# An antibody Fv against an integron-associated effector binding domain

The starting design is an antibody Fv modelled against an integron-associated effector binding protein domain-containing protein from Bacillota. It sits across two helical stretches of the target and their neighbouring loops.

Target sequence: MINAHNIRFVQIPAMTVASIQCISTSPERDSLKAVIDFMGDIKLDNKISLIRHFGYVPQFDKCGNADIDIFERLIAIPENIEISEPFVKKIFPGGLYAACTVPIGFFDRVSKLKDIICAMPNYELVDNGQFDVIEEYLNPWNFSSYCIKQFFTDTQIDILVKVRKLYYII

Starting design: VH: QVQLQESGPGLVKPSETLSLTCSVSGGSIRGHSLTWIRQPPGKGLEWVGYIFDSGSANYNPSLKSRITISVAPSKNHFSLELTSMTAADTAVYYCARDDVDTFQPLAYWGQGTLVTVSS VL: DIVMTQSPVSLPVTPGEPASISCNSSQSLSYRRWPDPLDWYLQKPGQSPKLMIYLVSDRAFGVPDRFSGSGSGTDFTLKISRVEAEDVGVYYCMQFLQVPDTFGPGTRVDIK

This is the structural model for those sequences.
Amino acid sequence: MINAHNIRFVQIPAMTVASIQCISTSPERDSLKAVIDFMGDIKLDNKISLIRHFGYVPQFDKCGNADIDIFERLIAIPENIEISEPFVKKIFPGGLYAACTVPIGFFDRVSKLKDIICAMPNYELVDNGQFDVIEEYLNPWNFSSYCIKQFFTDTQIDILVKVRKLYYII
Amino acid sequence: QVQLQESGPGLVKPSETLSLTCSVSGGSIRGHSLTWIRQPPGKGLEWVGYIFDSGSANYNPSLKSRITISVAPSKNHFSLELTSMTAADTAVYYCARDDVDTFQPLAYWGQGTLVTVSS
Amino acid sequence: DIVMTQSPVSLPVTPGEPASISCNSSQSLSYRRWPDPLDWYLQKPGQSPKLMIYLVSDRAFGVPDRFSGSGSGTDFTLKISRVEAEDVGVYYCMQFLQVPDTFGPGTRVDIK
Repeated sequence: MINAHNIRFVQIPAMTVASIQCISTSPERDSLKAVIDFMGDIKLDNKISLIRHFGYVPQFDKCGNADIDIFERLIAIPENIEISEPFVKKIFPGGLYAACTVPIGFFDRVSKLKDIICAMPNYELVDNGQFDVIEEYLNPWNFSSYCIKQFFTDTQIDILVKVRKLYYII
Repeated sequence: QVQLQESGPGLVKPSETLSLTCSVSGGSIRGHSLTWIRQPPGKGLEWVGYIFDSGSANYNPSLKSRITISVAPSKNHFSLELTSMTAADTAVYYCARDDVDTFQPLAYWGQGTLVTVSS
Repeated sequence: DIVMTQSPVSLPVTPGEPASISCNSSQSLSYRRWPDPLDWYLQKPGQSPKLMIYLVSDRAFGVPDRFSGSGSGTDFTLKISRVEAEDVGVYYCMQFLQVPDTFGPGTRVDIK
């Protein structure tokens, strides 16, 4: 249940990420498979607690977007790691985020998060460009062994929206 | 080929603890979801719970206070303990493993072992 | 809990004819643009269950192409294009969107 008591405000640093966009009939599954293969290739298994995994739907106005589904995944990596296609390096936008933890399968609550923030006197939503609503996957295991069943039944997700704190003189 | 075999007692007294072991051969348990399912005689399938080799487990809420599922990766085994057994727990118990490499949930099942709760 | 229902309860079939089994969930299994987390299992008489179809429509390894799955949201179907004697048994659907994973009550397919 999303309500004002379940919302956290967290400072997230800008970070180098490996990014993959998938355009397919099942872009969330296909991008996850690509990430699993990527994690096996880069051999970061002993640093599992440092691996952050984000996902979002890019906001672009597209001709024919009814026939093309897209999803983008972002994996935090050290700056100096070489990566290859189909992954590209990007910078995850740092800043202040409102965060709410939900189980997977309960995503229809995103509009409620934005509504609650808009009702708060001390915060406002910030335009974050293509990173409008970001998901962070809170998975404590070795990502290279990520199983689809565990994803659906055991994964908890932070829903992240960028905010700015408002200061009053009261 | 990956094969699973349940082992443990076929008869358990009321109020005692059931302990079952699933032995896996022809493949590893590492990286896969490891599941227990049960089937009361003449009835349908009931999911009991699963575990990953990390030790992260999920249990059916109807049984949660009585279940422990654990892994022994070095022995390629995983196990089920169910406390405070009653007649309602009489069932065939199956173990099963996913196949993460092909994304097939519950791809491999054991033969099942009948557990009867009787004095 | 997500409640799964199946129809028919029992399906007598003639070999060589098509068969169709329905599965319904008490709430939508759709999660964004993922395939719906809905599987089909066959339990042949005296045997353990076997995975037939996963994620609505993907055939498990070794499953003949006469088996197909379809559906989305709350309504799912398993079809057998030409039933063979070896297809006899109880078919279960299962969802794994939410804990606990839940099975349908089963559909018994028999020759006759």

Binder residues carry HC (heavy chain) or LC (light chain); all others are the target's. Numbering is sequential along each chain. CDR-L1 lies between the target's P27–K33 and I148–T153 helical stretches, CDR-H2 covers W141 and D154, and CDR-H3 reaches Y146 and K33.

Every structure and binding effect here is a computed estimate, not a measurement. Each mutant is built on the running best and compared with it.

## The loops around the two helices

Mutant 1. HC N58, in CDR-H2, hydrogen-bonds to D154. Is HC N58Y a good or a bad idea for binding?

Result: Neither, as predicted binding holds steady, and the starting design stays. The tyrosine keeps the hydrogen bond and leans against T153 and D154, while HC F52 gains K149 and T153. The added contact brings no clear benefit.

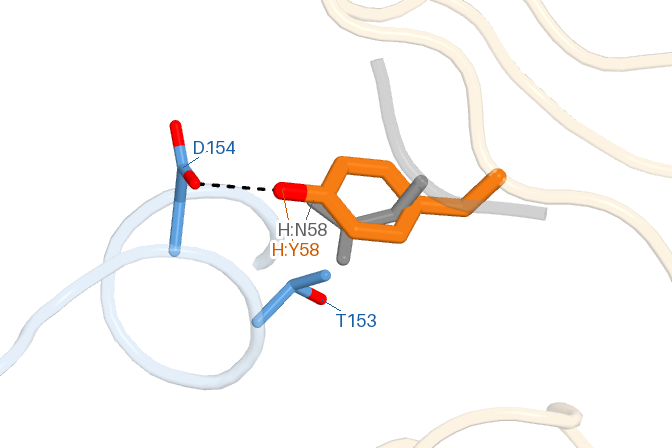
HC N58Y beside T153 and D154, with the old side chain gray, the new one orange and target residues blue. Here and below, any dashes link polar atoms that lie close in one sampled model; only those that persist from model to model count as bonds in the text.

Mutant 2. HC F103, in CDR-H3, touches K33 and I36. LC Y31, in CDR-L1, rests against I104, G105, F107 and F152. With HC F103G and LC Y31L, would the binder hold on more firmly?

Result: No, far less firmly in the prediction. The model finds no reliable placement. Both mutations remove an aromatic ring, and this mutant cannot separate their effects.

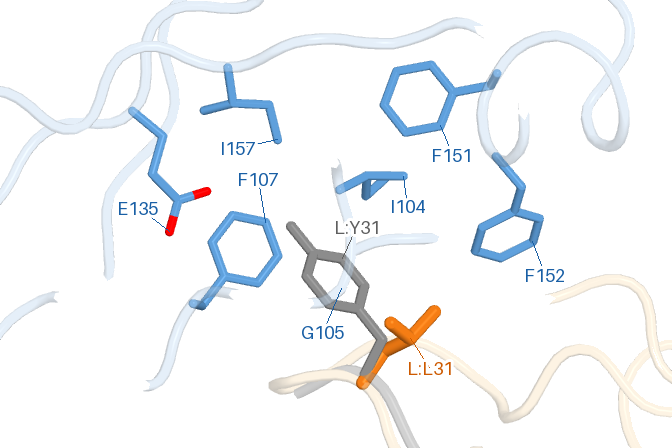
LC Y31L near I104, G105, F107 and F152.

Mutant 3. LC R33, in CDR-L1, touches P27 and forms a salt bridge with D69. Does LC R33F bring stronger binding than the running best?

Result: No, predicted binding weakens, and the pose is uncertain. Phenylalanine cannot pair with D69's charge, and in this background it apparently offers too little in return.

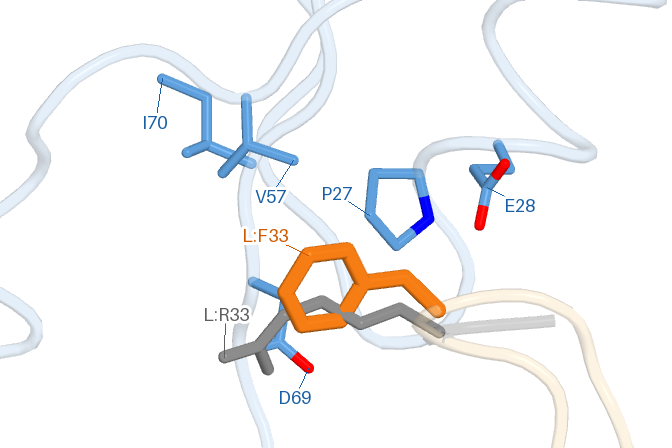
LC R33F near P27, E28, V57 and D69.

Mutant 4. In CDR-L1, LC W34 nestles among E28, R29, L32, I148, F151 and F152, and LC P37 touches F152. Is LC W34F with LC P37G a gain, a loss or neutral?

Result: A predicted loss, with no dependable pose. The smaller ring may underfill the space between the helices, or glycine may loosen the loop.

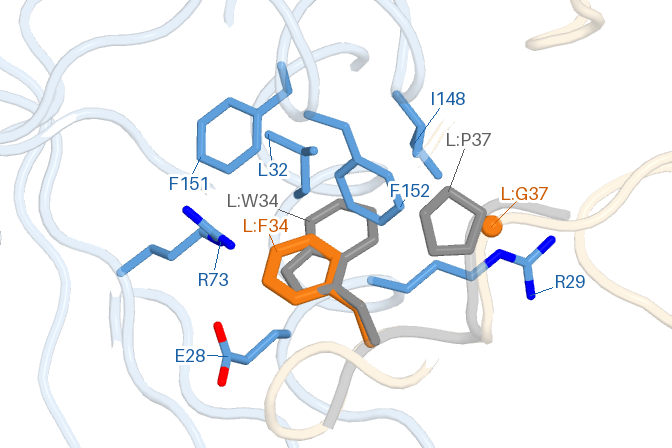
LC W34F and LC P37G near E28, R29, I148, F151 and F152.

Mutant 5. HC Y50, in CDR-H2, lies against K149 and T153 and hydrogen-bonds to T153. LC F96, in CDR-L3, touches K149 and F152. How does HC Y50I with LC F96S look for binding?

Result: Poor, as predicted binding deteriorates sharply. No convincing complex forms. Losing both rings probably uncovers the hydrocarbon stem of K149, though either mutation could dominate.

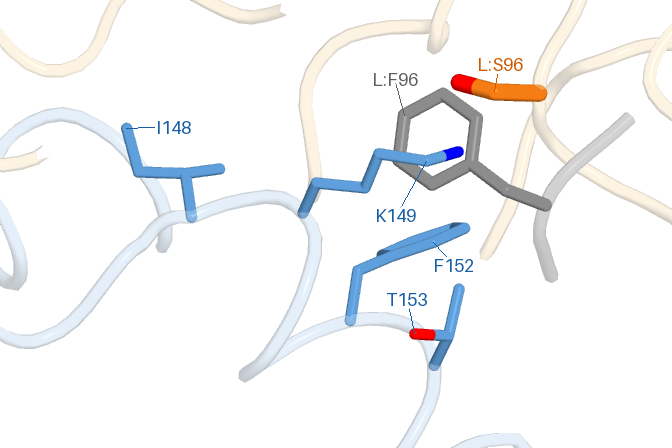
LC F96S near I148, K149, F152 and T153.

Mutant 6. HC F103 meets K33 and I36, and LC P35, in CDR-L1, meets S26 and R29. Is HC F103L with LC P35V a good or a bad idea?

Result: A bad idea by the prediction, with binding dropping and the placement unresolved. Both replacements are hydrophobic, so shape may matter more, perhaps the bend that proline gives CDR-L1.

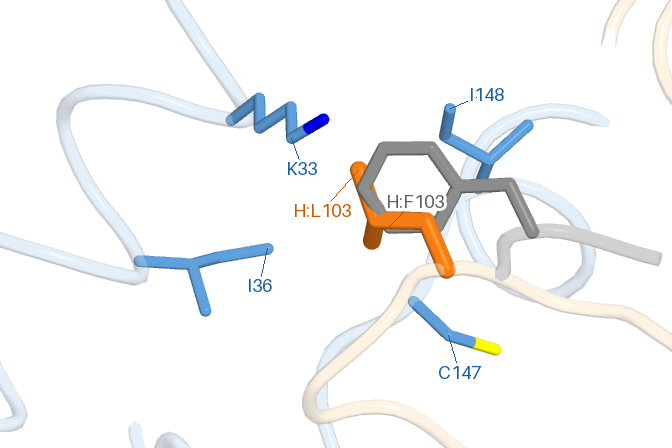
HC F103L near K33, I36, C147 and I148.

## CDR-H3, CDR-L1 and their neighbours

Mutant 7. In CDR-H3, HC V100 touches Y146 and C147, and HC F103 touches K33 and I36. With HC V100G and HC F103G, would the grip be firmer?

Result: Yes, it is predicted to be firmer, and this becomes the running best. HC G100 only grazes K33 and Y146, but HC G103 makes a main-chain hydrogen bond with the backbone of I148. Elsewhere, HC N58 loses its bond to D154, LC F96 leaves F152 and LC V99 leaves T153.

The glycines plausibly let the loop approach the helix, though neither is tested alone. Mutant 2 also carries HC F103G, so its decline may stem from LC Y31L or from retaining HC V100.

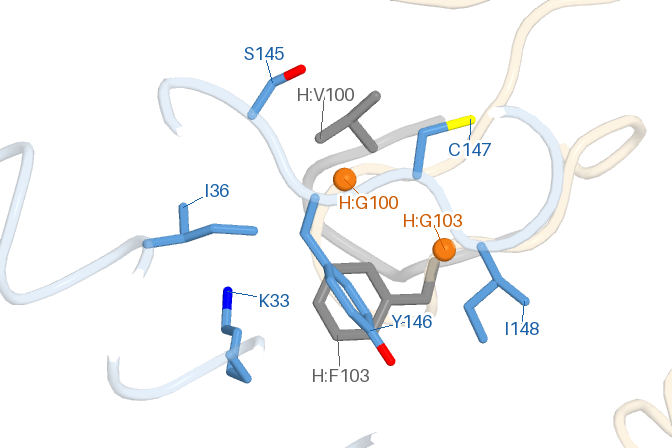
HC V100G and HC F103G near K33, Y146, C147 and I148.

Mutant 8. LC W34 now hydrogen-bonds to E28 and presses against E28, R29, F151 and F152. Does LC W34K bring stronger binding?

Result: No, predicted binding weakens greatly, leaving no trustworthy pose. Lysine could pair with E28, but it lacks a broad ring and brings positive charge near R29. Together with mutant 4, this suggests that the site suits tryptophan's size and hydrogen-bonding NH.

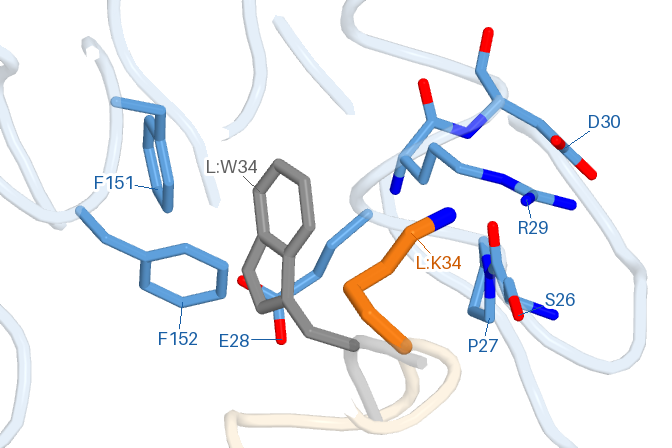
LC W34K laid onto the earlier design's pose, near E28, R29, F151 and F152.

Mutant 9. LC P37 touches F152. Does LC P37F count as a gain, a loss or neutral?

Result: A predicted gain, and the new running best. The ring reaches I148 as well as F152, probably covering hydrophobic surface that proline leaves open. HC Y50 also picks up T153, LC R32 settles against E28, and LC R33 forms a backbone hydrogen bond with E28's main chain.

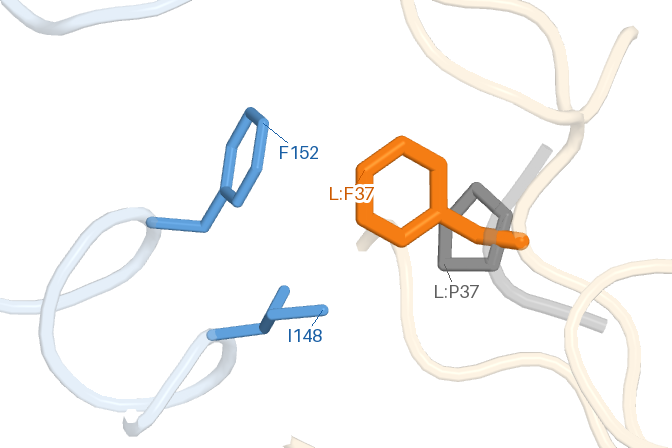
LC P37F beside I148 and F152.

Mutant 10. HC G100 skims K33 and Y146, while LC F37 covers I148 and F152. How does HC G100M with LC F37V look?

Result: Poor, with a steep predicted decline and no settled pose. Methionine may crowd CDR-H3, and valine may be too short to cover the hydrophobic patch. Both explanations fit the earlier mutants.

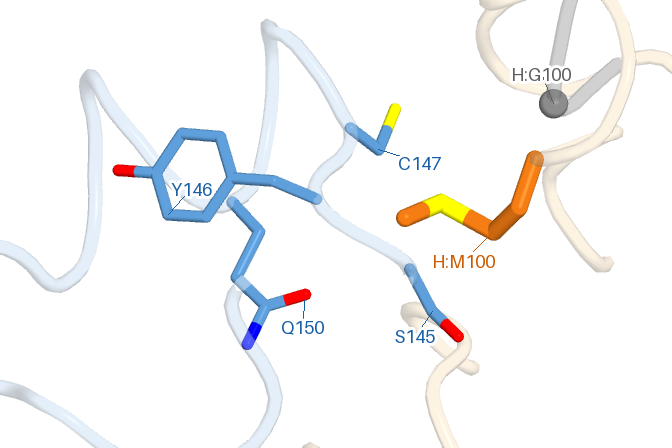
HC G100M near S145, Y146, C147 and Q150.

Mutant 11. HC N58 now only brushes T153 and D154. LC R33 touches P27 and E28, hydrogen-bonds to E28 through its backbone and forms a salt bridge with D69. Is HC N58Y with LC R33F a good or a bad idea?

Result: A good idea, as predicted affinity rises, and both mutations are carried forward. HC Y58 lies against T153 and D154 and restores the hydrogen bond to D154. LC F33 keeps the backbone bonds and contacts P27, E28, V57 and D69. HC F52 gains T153 and HC S54 gains W141 and a bond to D154, while LC Y31 loses F107 and LC F96 loses I148.

Singly, in the starting design, these mutations are predicted to be neutral and harmful, respectively. Now the tyrosine has a missing bond to replace, and the anchored CDR-L1 backbone may make the salt bridge dispensable. Neither can take sole credit.

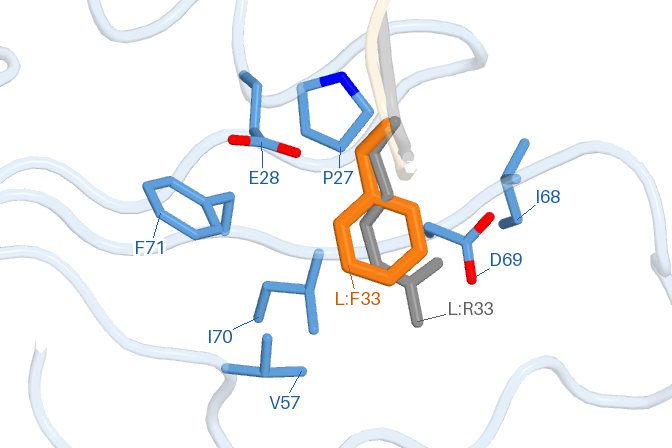
LC R33F near P27, E28, V57 and D69.

## CDR-H2 and the surrounding loops

Mutant 12. HC F52, in CDR-H2, sits against K149, Q150, T153 and D154. HC D98, in CDR-H3, touches C147. With HC F52Y and HC D98E, would the binder hold on more firmly?

Result: No, the predicted hold is much weaker, and the placement is doubtful. Each mutation lengthens a side chain only slightly, which suggests that at least one site has little spare room.

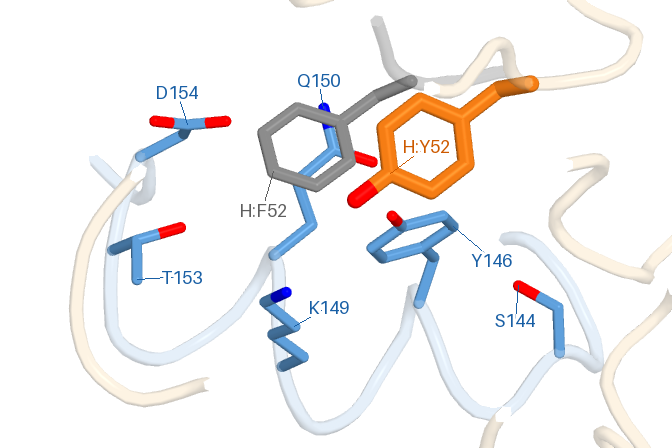
HC F52Y near K149, Q150, T153 and D154.

Mutant 13. HC S56, in CDR-H2, hydrogen-bonds to D154. LC R32, in CDR-L1, rests against E28 and forms salt bridges with E28 and E135. Does HC S56K with LC R32H bring stronger binding?

Result: No, computed binding weakens markedly. HC K56 hardly reaches D154 despite their opposite charges. LC H32 hydrogen-bonds to E28 and touches E28 and F107, but the salt bridges vanish, probably because histidine is shorter and mostly uncharged. HC S54 also loses W141, and LC F33 loses its bond to E28's backbone.

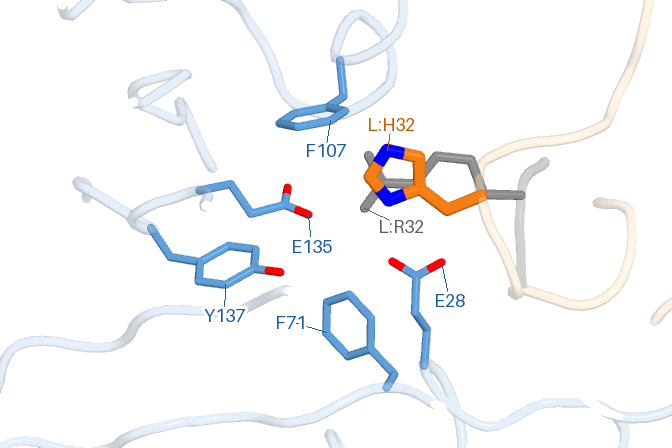
LC R32H near E28, F107 and E135.

Mutant 14. HC F52 spans K149, Q150, T153 and D154. Is HC F52M a gain, a loss or neutral?

Result: A large predicted loss. Methionine retains only Q150. HC S54 and HC S56 lose their bonds to D154, and HC Y58 leaves T153. The rigid ring therefore seems to position the rest of CDR-H2.

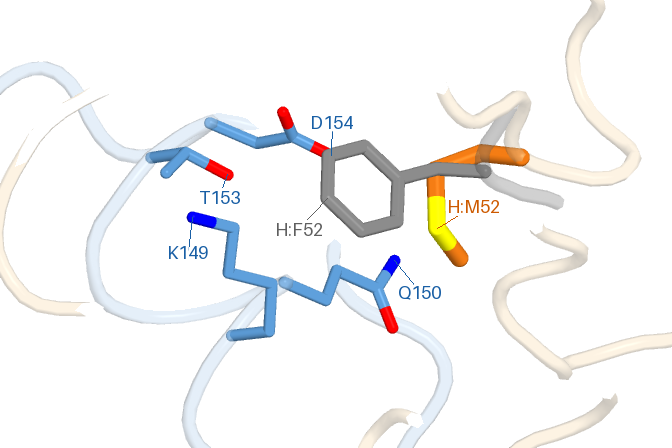
HC F52M near K149, Q150, T153 and D154.

Mutant 15. HC D101, in CDR-H3, makes glancing contact with K33 and Y146. LC P35 lies against S26 and R29. How does HC D101W with LC P35E look?

Result: Poor, as predicted binding falls heavily and no credible pose emerges. Tryptophan may crowd CDR-H3. Alternatively, as in mutant 6, removing the proline may disturb CDR-L1.

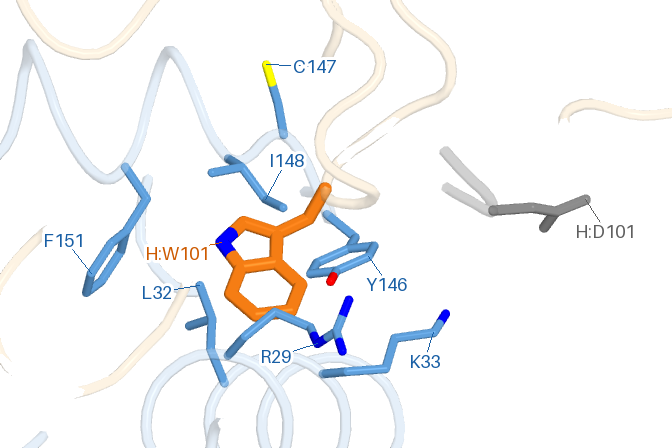
HC D101W laid onto the earlier design's pose, near K33, Y146, C147 and I148.

Mutant 16. HC G31, in CDR-H1, hydrogen-bonds to S145 through its backbone, and HC F52 contacts K149, Q150, T153 and D154. Is HC G31L with HC F52Y a good or a bad idea?

Result: A bad idea, with a severe predicted drop. The binder shifts, and neither new residue keeps a lasting target contact. HC S54 leaves W141, and HC Y58 leaves T153 and D154. HC F52Y is shared with mutant 12, which casts suspicion on its hydroxyl, but it is never tested alone.

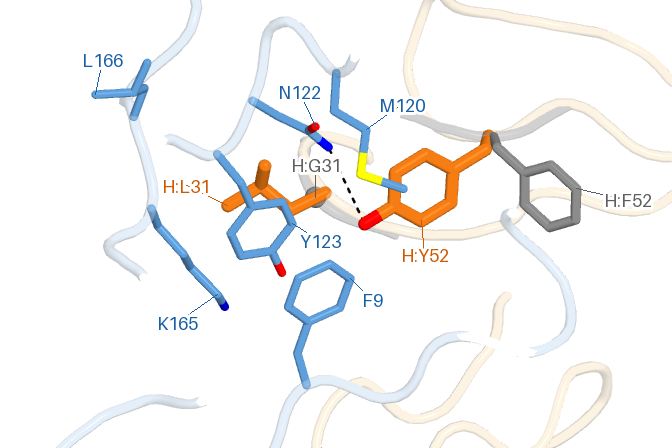
HC G31L and HC F52Y, with the old binder laid onto the new pose, near F9, M120, Y123 and K165.

## The whole interface

The overall best is mutant 11, which carries HC N58Y, HC V100G, HC F103G, LC R33F and LC P37F. It is predicted to bind far better than the starting design, and its interface is modelled with confidence.

Final design: VH: QVQLQESGPGLVKPSETLSLTCSVSGGSIRGHSLTWIRQPPGKGLEWVGYIFDSGSAYYNPSLKSRITISVAPSKNHFSLELTSMTAADTAVYYCARDDGDTGQPLAYWGQGTLVTVSS VL: DIVMTQSPVSLPVTPGEPASISCNSSQSLSYRFWPDFLDWYLQKPGQSPKLMIYLVSDRAFGVPDRFSGSGSGTDFTLKISRVEAEDVGVYYCMQFLQVPDTFGPGTRVDIK

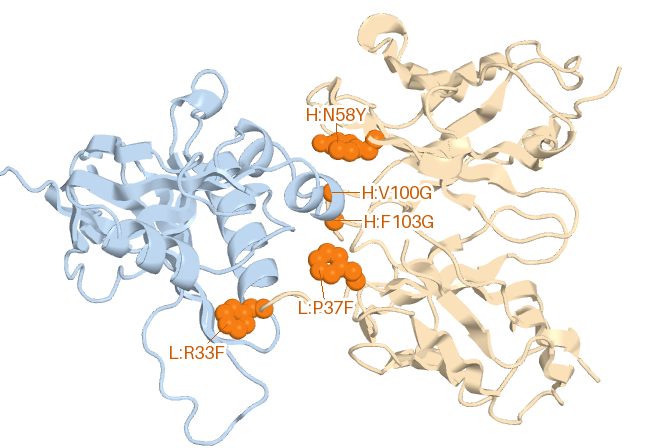
The final complex, with the target pale blue, the binder pale orange and the side chains that differ from the start as orange spheres.

The predictions favor aromatic cover along the I148–T153 helix: tryptophan at LC 34, wedged between the helices, and phenylalanine at LC 37 and HC 52. LC Y31, HC Y50 and LC F96 also appear worth keeping, although the evidence comes from paired mutations.

Around this core, the modelled interface uses hydrogen-bond donors at HC 54, 56 and 58 for D154. It sets LC R32 against E28 and E135, LC D58 against R29 and LC D101 against K149. Glycines at HC 100 and 103 are favored together, apparently letting the backbone reach I148. Phenylalanine at LC 33 is favored only alongside the other retained mutations.

The predictions argue against replacing LC W34 or HC F52 and, less directly, against adding bulk to CDR-H3 or HC G31, removing LC P35 or giving up LC R32's charge.